The surface this binder covers on 3-deoxy-manno-octulosonate cytidylyltransferase from Wigglesworthia glossinidia brevipalpis is formed by stretches near the two ends of the enzyme's chain. Both mix loop with helix, and nonpolar side chains with hydrogen-bonding groups. Every structure and outcome described here is computed, not measured.

The target sequence is: MEFIVIIPARFFSKRFPKKPLININGKPMIIHTIENAKKSGASRVIVVTDNNEIYSLVNKNGIEVLLTKKEYNSGTERLIEAIEKFKIKDNQIIVNLQVDEPFLNSDNIFNVAKKLKEKNLIVSTLAIPILNKKEIFDKNIVKVVIDINGYALYFSRSVIPWCENYNSYYIKNNFLKHVGIYAYYAKFVRLYSNYNSSKLEKMENLEQLRILWYGKRIYVSVENIKNCFSINTPSDMLNIKSF

The starting design, a 64-residue minibinder, is: MRIRSDGELTPEELREVERIVDNNPFDPNDPRPMIRALRRLFGDNEARLRAAIDAAWARFWARQ

A binder loop carrying P28 and N29 meets target K18 and N23. The binder's helix 2 lies against target I22, M237 and F243, while its helix 3 runs from target L238 and S235 across P234 to F16 and P17. Each trial makes substitutions in the best design so far, called the baseline, and is judged against it.

Trial 1 is L49->F/W61->L, both in helix 3. Binder L49 rests on target L238, and W61 covers target F11, P17 and K18. The variant is predicted to bind far worse. It has no reliable placement on the target, so contacts cannot tell us whether the larger residue at 49 or the smaller one at 61 is responsible.

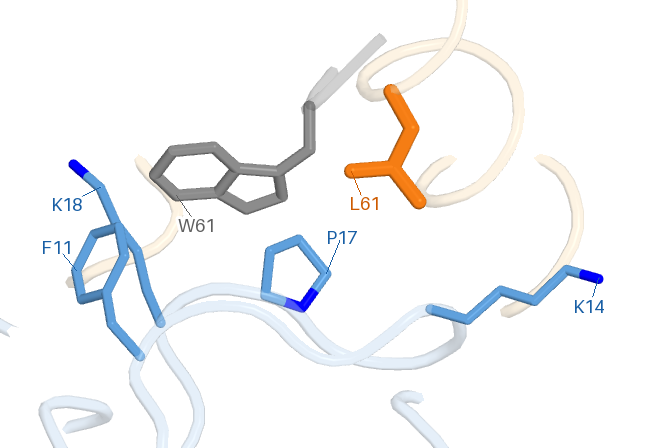
W61->L is shown with target F11, K14, P17 and K18, with the old side chain gray, the new one orange and target residues blue. These views use one predicted model apiece and draw its polar contacts as dashes; a bond that most other predictions lack is treated as absent in the text.

Trial 2 makes D54->N/W57->L. Binder D54 hydrogen-bonds to the side chain and backbone of target S235; W57 lies against target F16, P17, I22 and P234 and hydrogen-bonds to the P17 backbone. This pair comes out behind in the prediction. N54 keeps the serine bonds, but L57 reaches only target F16 and P234, and the binder loop lets go of target K18. The lost charge or the reduced coverage could be the cost.

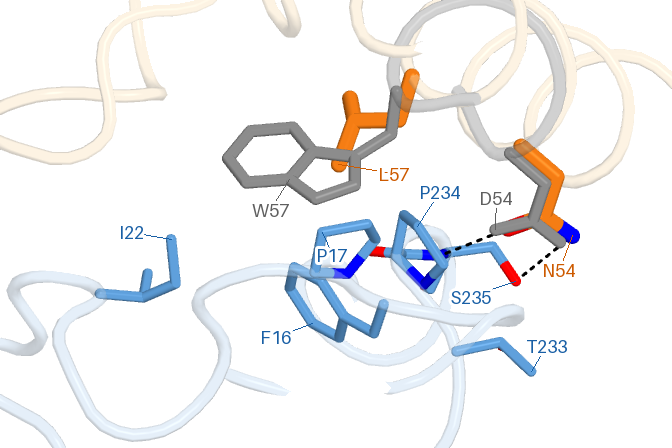
W57->L and D54->N appear with target F16, P17, I22, T233, P234 and S235.

Trial 3, W57->M/W61->Q, replaces both tryptophans that touch target P17. Predicted binding is about the same, and the baseline stays. M57 contacts target F16, P17 and P234, while Q61 meets target K14 and P17 and hydrogen-bonds to the S13 backbone. Binder F26 and F60 pick up target I22 and P17 respectively, perhaps compensating for the missing rings.

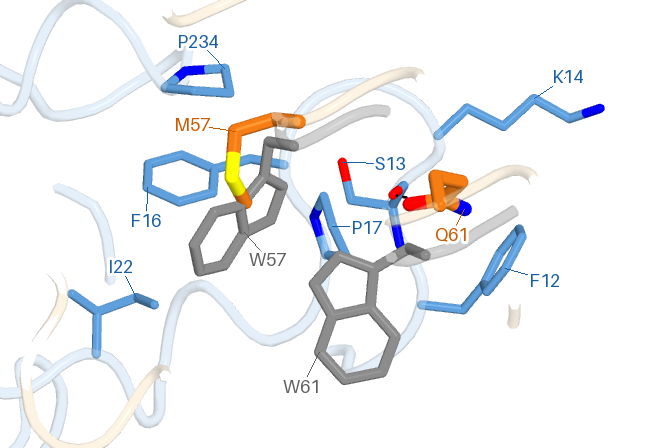
W57->M and W61->Q are drawn with target S13, K14, F16, P17, I22 and P234.

In trial 4, P28->W/D54->W changes the loop proline that leans on target K18 and the aspartate bonded to target S235. The result is a much poorer predicted binder, with no dependable bound structure. Tryptophan cannot accept hydrogen bonds as aspartate does, although its bulk at either position might also be the trouble.

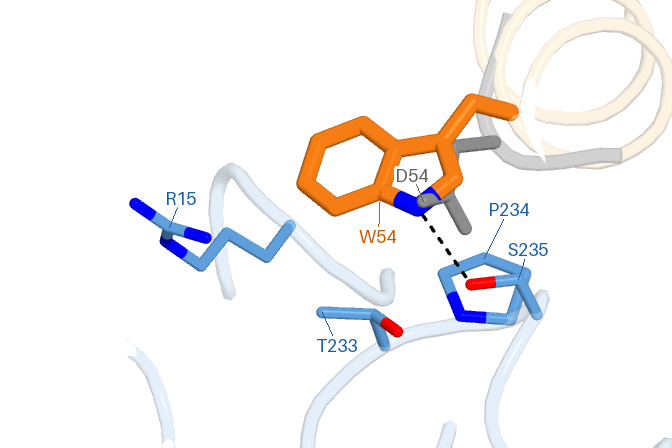
D54->W is shown beside target R15, T233, P234 and S235.

Trial 5 is I53->V/W61->Q. Binder I53, in helix 3, sits against target P234, S235 and L238, and W61 against target F11, P17 and K18. By the score, the variant is inferior. V53 keeps the same neighbors, but Q61 touches only target P17, and the hydrogen bonds from binder N29 and W57 disappear. Those indirect losses may explain the decline.

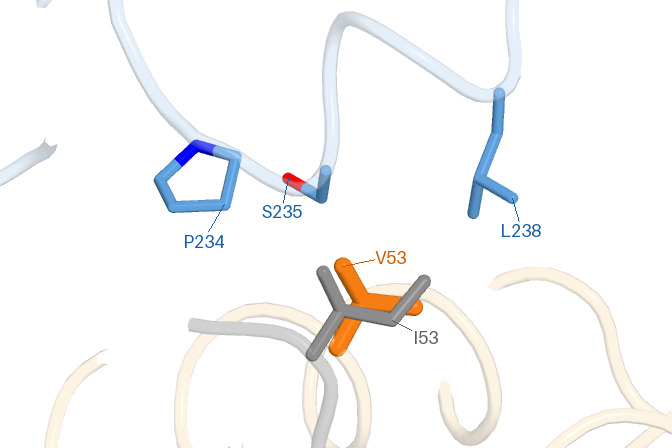
I53->V is shown with target P234, S235 and L238.

Trial 6, P28->D/W57->M, alters the proline on target K18 and the tryptophan spanning target F16, P17, I22 and P234. It is predicted to bind worse. D28 only grazes target N23, M57 contacts just target F16 and P234, and binder N29 loses its bond to target K18. Since methionine is tolerated in trial 3, its effect may depend on the accompanying substitution, or the aspartate may be the cause.

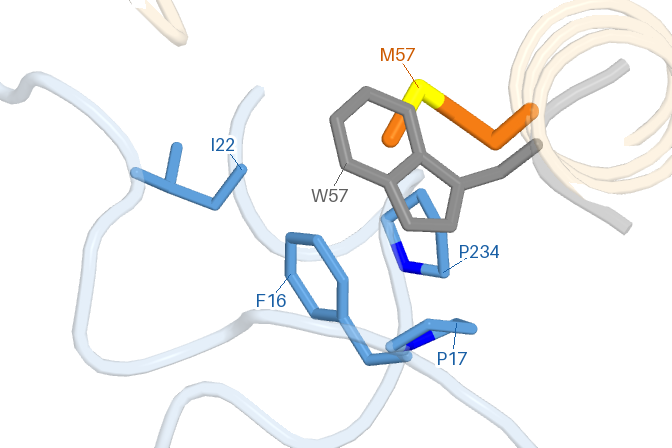
W57->M appears among target F16, P17, I22 and P234.

Trial 7 makes R39->L/D54->Q. Binder R39, in helix 2, hydrogen-bonds to the backbone of target F243, and D54 to target S235. The design falls far behind in the prediction, and its position on the target is uncertain. Leucine's side chain cannot donate a hydrogen bond, and glutamine may be too long to stand in for aspartate, so both polar anchors could be disturbed.

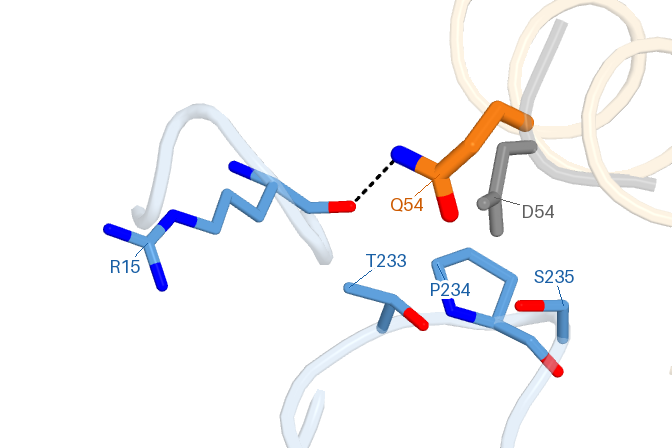
D54->Q is drawn with target R15, T233, P234 and S235.

Trial 8, P28->F/N29->I, lies within the binder loop. P28 touches target K18, while N29 hydrogen-bonds to that lysine and, backbone to backbone, to target N23. The variant is roughly level by the score and is not kept. F28 makes only faint contact with target I22; I29 lies against target K18 and L21 and retains the backbone bond. Position 29 thus seems not to require asparagine.

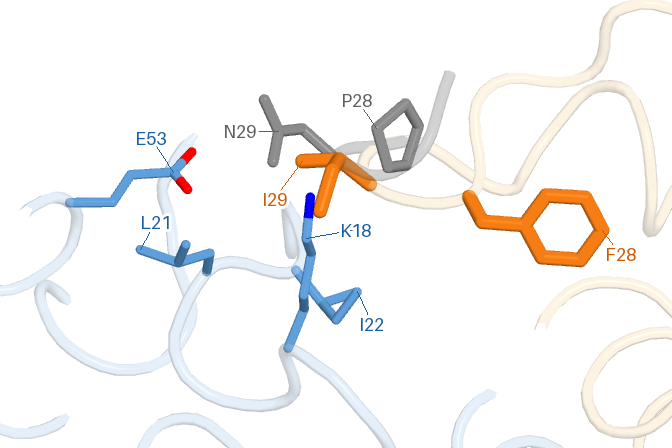
N29->I and P28->F are shown with target K18, L21, I22 and E53.

In trial 9, D54->S/W61->Y replaces the partner of target S235 and the ring over target F11, P17 and K18. Predicted binding is far worse, and no trustworthy complex emerges. Serine may be too short to reproduce the aspartate's bonds. The repeated setbacks involving position 54 are suggestive, but tyrosine's share is not isolated.

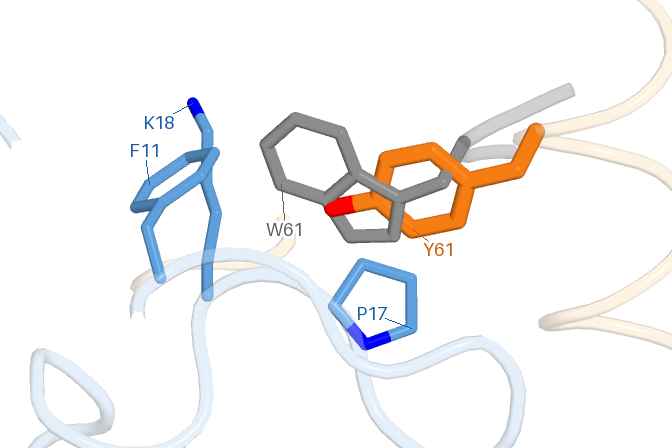
W61->Y appears beside target F11, P17 and K18.

Trial 10, S5->A/E8->V, changes binder loop residues that have no lasting contact with the target. It comes out about even in the prediction, so the starting design remains the baseline. The new residues also stay off the interface, which probably explains the result, although binder W61 trades target F11 for F12.

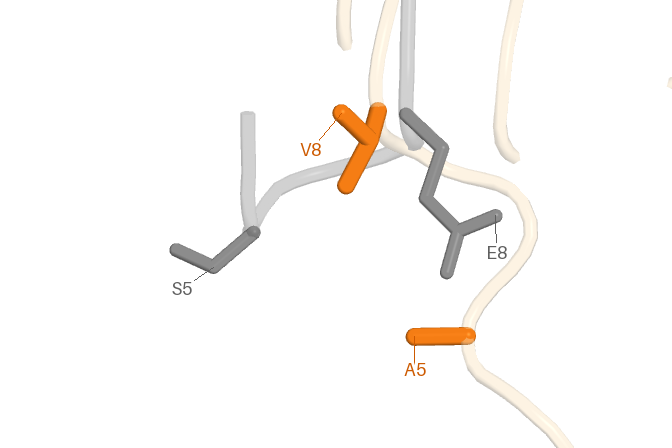
S5->A and E8->V are shown with the old binder laid onto the new pose and no target residue near enough to draw.

Trial 11 is P31->W/R50->Y. Binder P31, in helix 2, nestles among target I22, M237 and F243. Binder R50, in helix 3, lies along target S235 and L238 and hydrogen-bonds to N239 and the S235 backbone. This variant is greatly inferior by the score. Its bound arrangement is too uncertain to read, but crowding at 31 and the loss of arginine's bonding reach are both plausible causes.

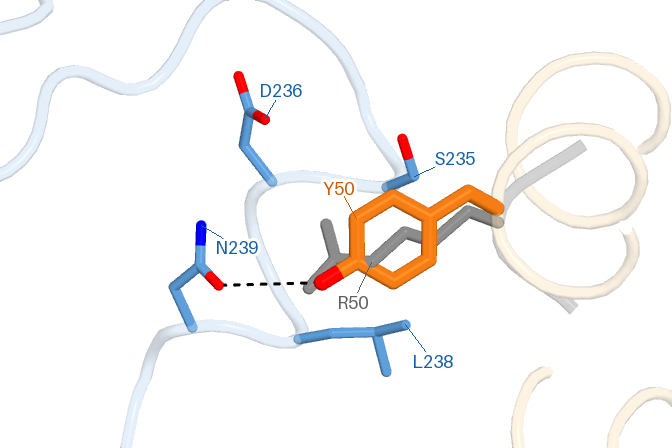
R50->Y is drawn with target S235, D236, L238 and N239.

Trial 12 makes N29->T/I53->V, replacing the asparagine bonded to target K18 and N23 and the isoleucine on target P234, S235 and L238. The design is predicted to bind better and becomes the baseline. T29 keeps the backbone bond to target N23 and touches target L21, while V53 retains the isoleucine's neighbors. Binder W57 shifts from target P17 toward M237. Valine is also part of the losing pair in trial 5, which points toward threonine or the combination, though neither substitution is tested alone.

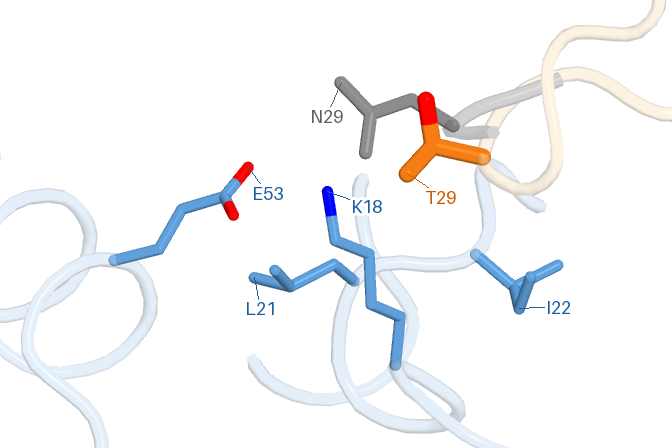
N29->T is shown with target K18, L21, I22 and E53.

Trial 13 applies P28->S/W61->M to this baseline, in which P28 just brushes target I22 and W61 rests on target P17 and K18. Predicted binding is essentially unchanged, and the pair is not carried forward. M61 keeps the same partners, S28 hydrogen-bonds to target K18, and binder W57 regains its bond to the target P17 backbone. Packing lost at binder T29, P31 and I35 may offset these gains.

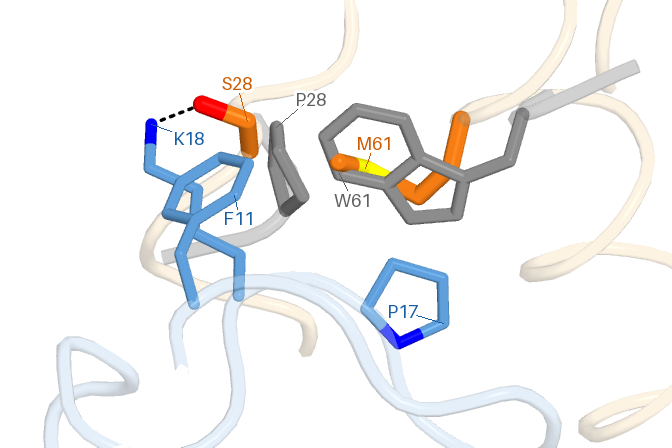
W61->M and P28->S appear with target F11, P17 and K18.

Trial 14 is R39->Y/W57->V. Binder R39 bonds to the target F243 backbone, and W57 now covers target F16, P234 and M237. The variant is a far poorer predicted binder. Y39 scarcely reaches target L238 and F243, V57 retains only target P234, and binder T29 loses its hold on target L21 and N23. Losing a polar anchor together with broad nonpolar coverage is the likely reason.

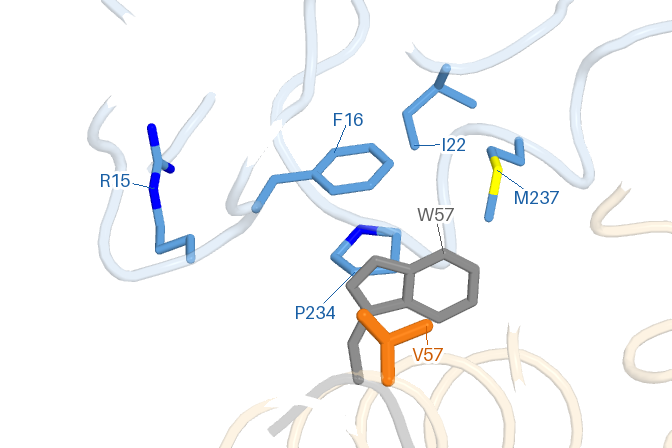
W57->V is drawn among target R15, F16, I22, P234 and M237.

In trial 15, P31->L/W61->Q replaces the proline against target I22, M237 and F243 and the tryptophan on target P17 and K18. It comes out ahead in the prediction, and both substitutions join the baseline. L31 keeps target I22 and exchanges its other partners for F16 and P234, while Q61 touches what the tryptophan did. Given glutamine's mixed showing in trials 3 and 5, leucine filling this nonpolar patch is the likelier explanation, though an unproven one.

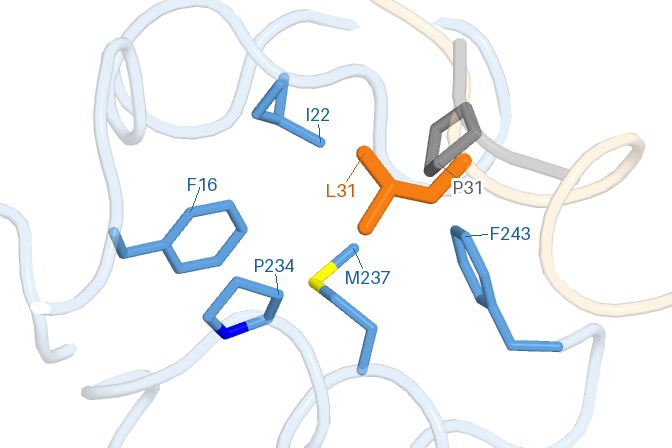
P31->L is shown with target F16, I22, P234, M237 and F243.

Trial 16 makes P28->S/A56->G. Binder P28 has only a glancing contact with target I22, and A56, in helix 3, has no persistent target contact. The variant is slightly superior by the score and becomes the baseline. S28 skims target K18 and I22, G56 stays off the interface, and binder T29 recovers a contact with target L21 lost in trial 15. These small shifts do not clearly explain the gain.

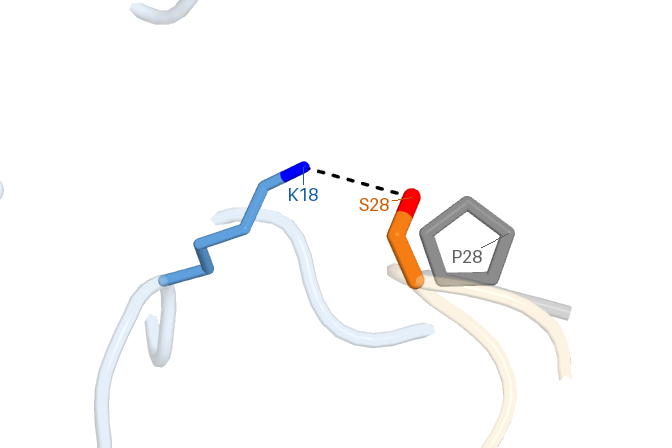
P28->S appears beside target K18.

The best design overall carries P28->S/N29->T/P31->L/I53->V/A56->G/W61->Q. It is predicted to bind far better than the starting design, with a confidently modelled interface.

Its sequence is: MRIRSDGELTPEELREVERIVDNNPFDSTDLRPMIRALRRLFGDNEARLRAAVDAGWARFQARQ

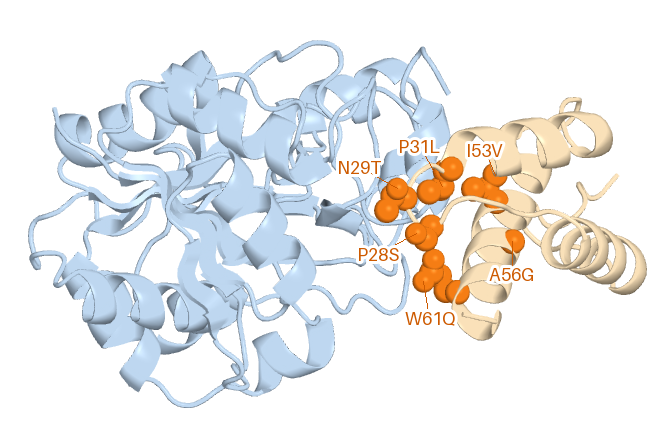
The whole final complex is shown with the target pale blue, the binder pale orange and the side chains that differ from the start as orange spheres.

Against this target, the predictions favor nonpolar coverage of the patch formed by F16, I22 and P234, supplied by leucine at binder position 31 and tryptophan at 57. Methionine at 57 is tolerated in one pairing only, and designs with leucine or valine there fall behind. Around this center, aliphatic binder residues I35, L49 and V53 together cover target P234, S235, L238 and F243, and binder R32 also rests on F243.

The predictions also favor keeping the binder's polar anchors: aspartate at 54 for target S235, arginine at 50 for target S235 and N239, and arginine at 39 for the target F243 backbone. Every design that alters one fares worse, most of them far worse, although a second substitution is always present. In the binder loop, the favored arrangement has threonine at 29 touching target L21 while its backbone pairs with target N23.

Binder positions 28 and 61 appear more adaptable, and the small or polar serine and glutamine suffice there. The changes to avoid, as far as these paired substitutions show, are removing the polar anchors, putting a short branched side chain at 57, and introducing bulky aromatic rings at 31, 39, 49, 50 or 54.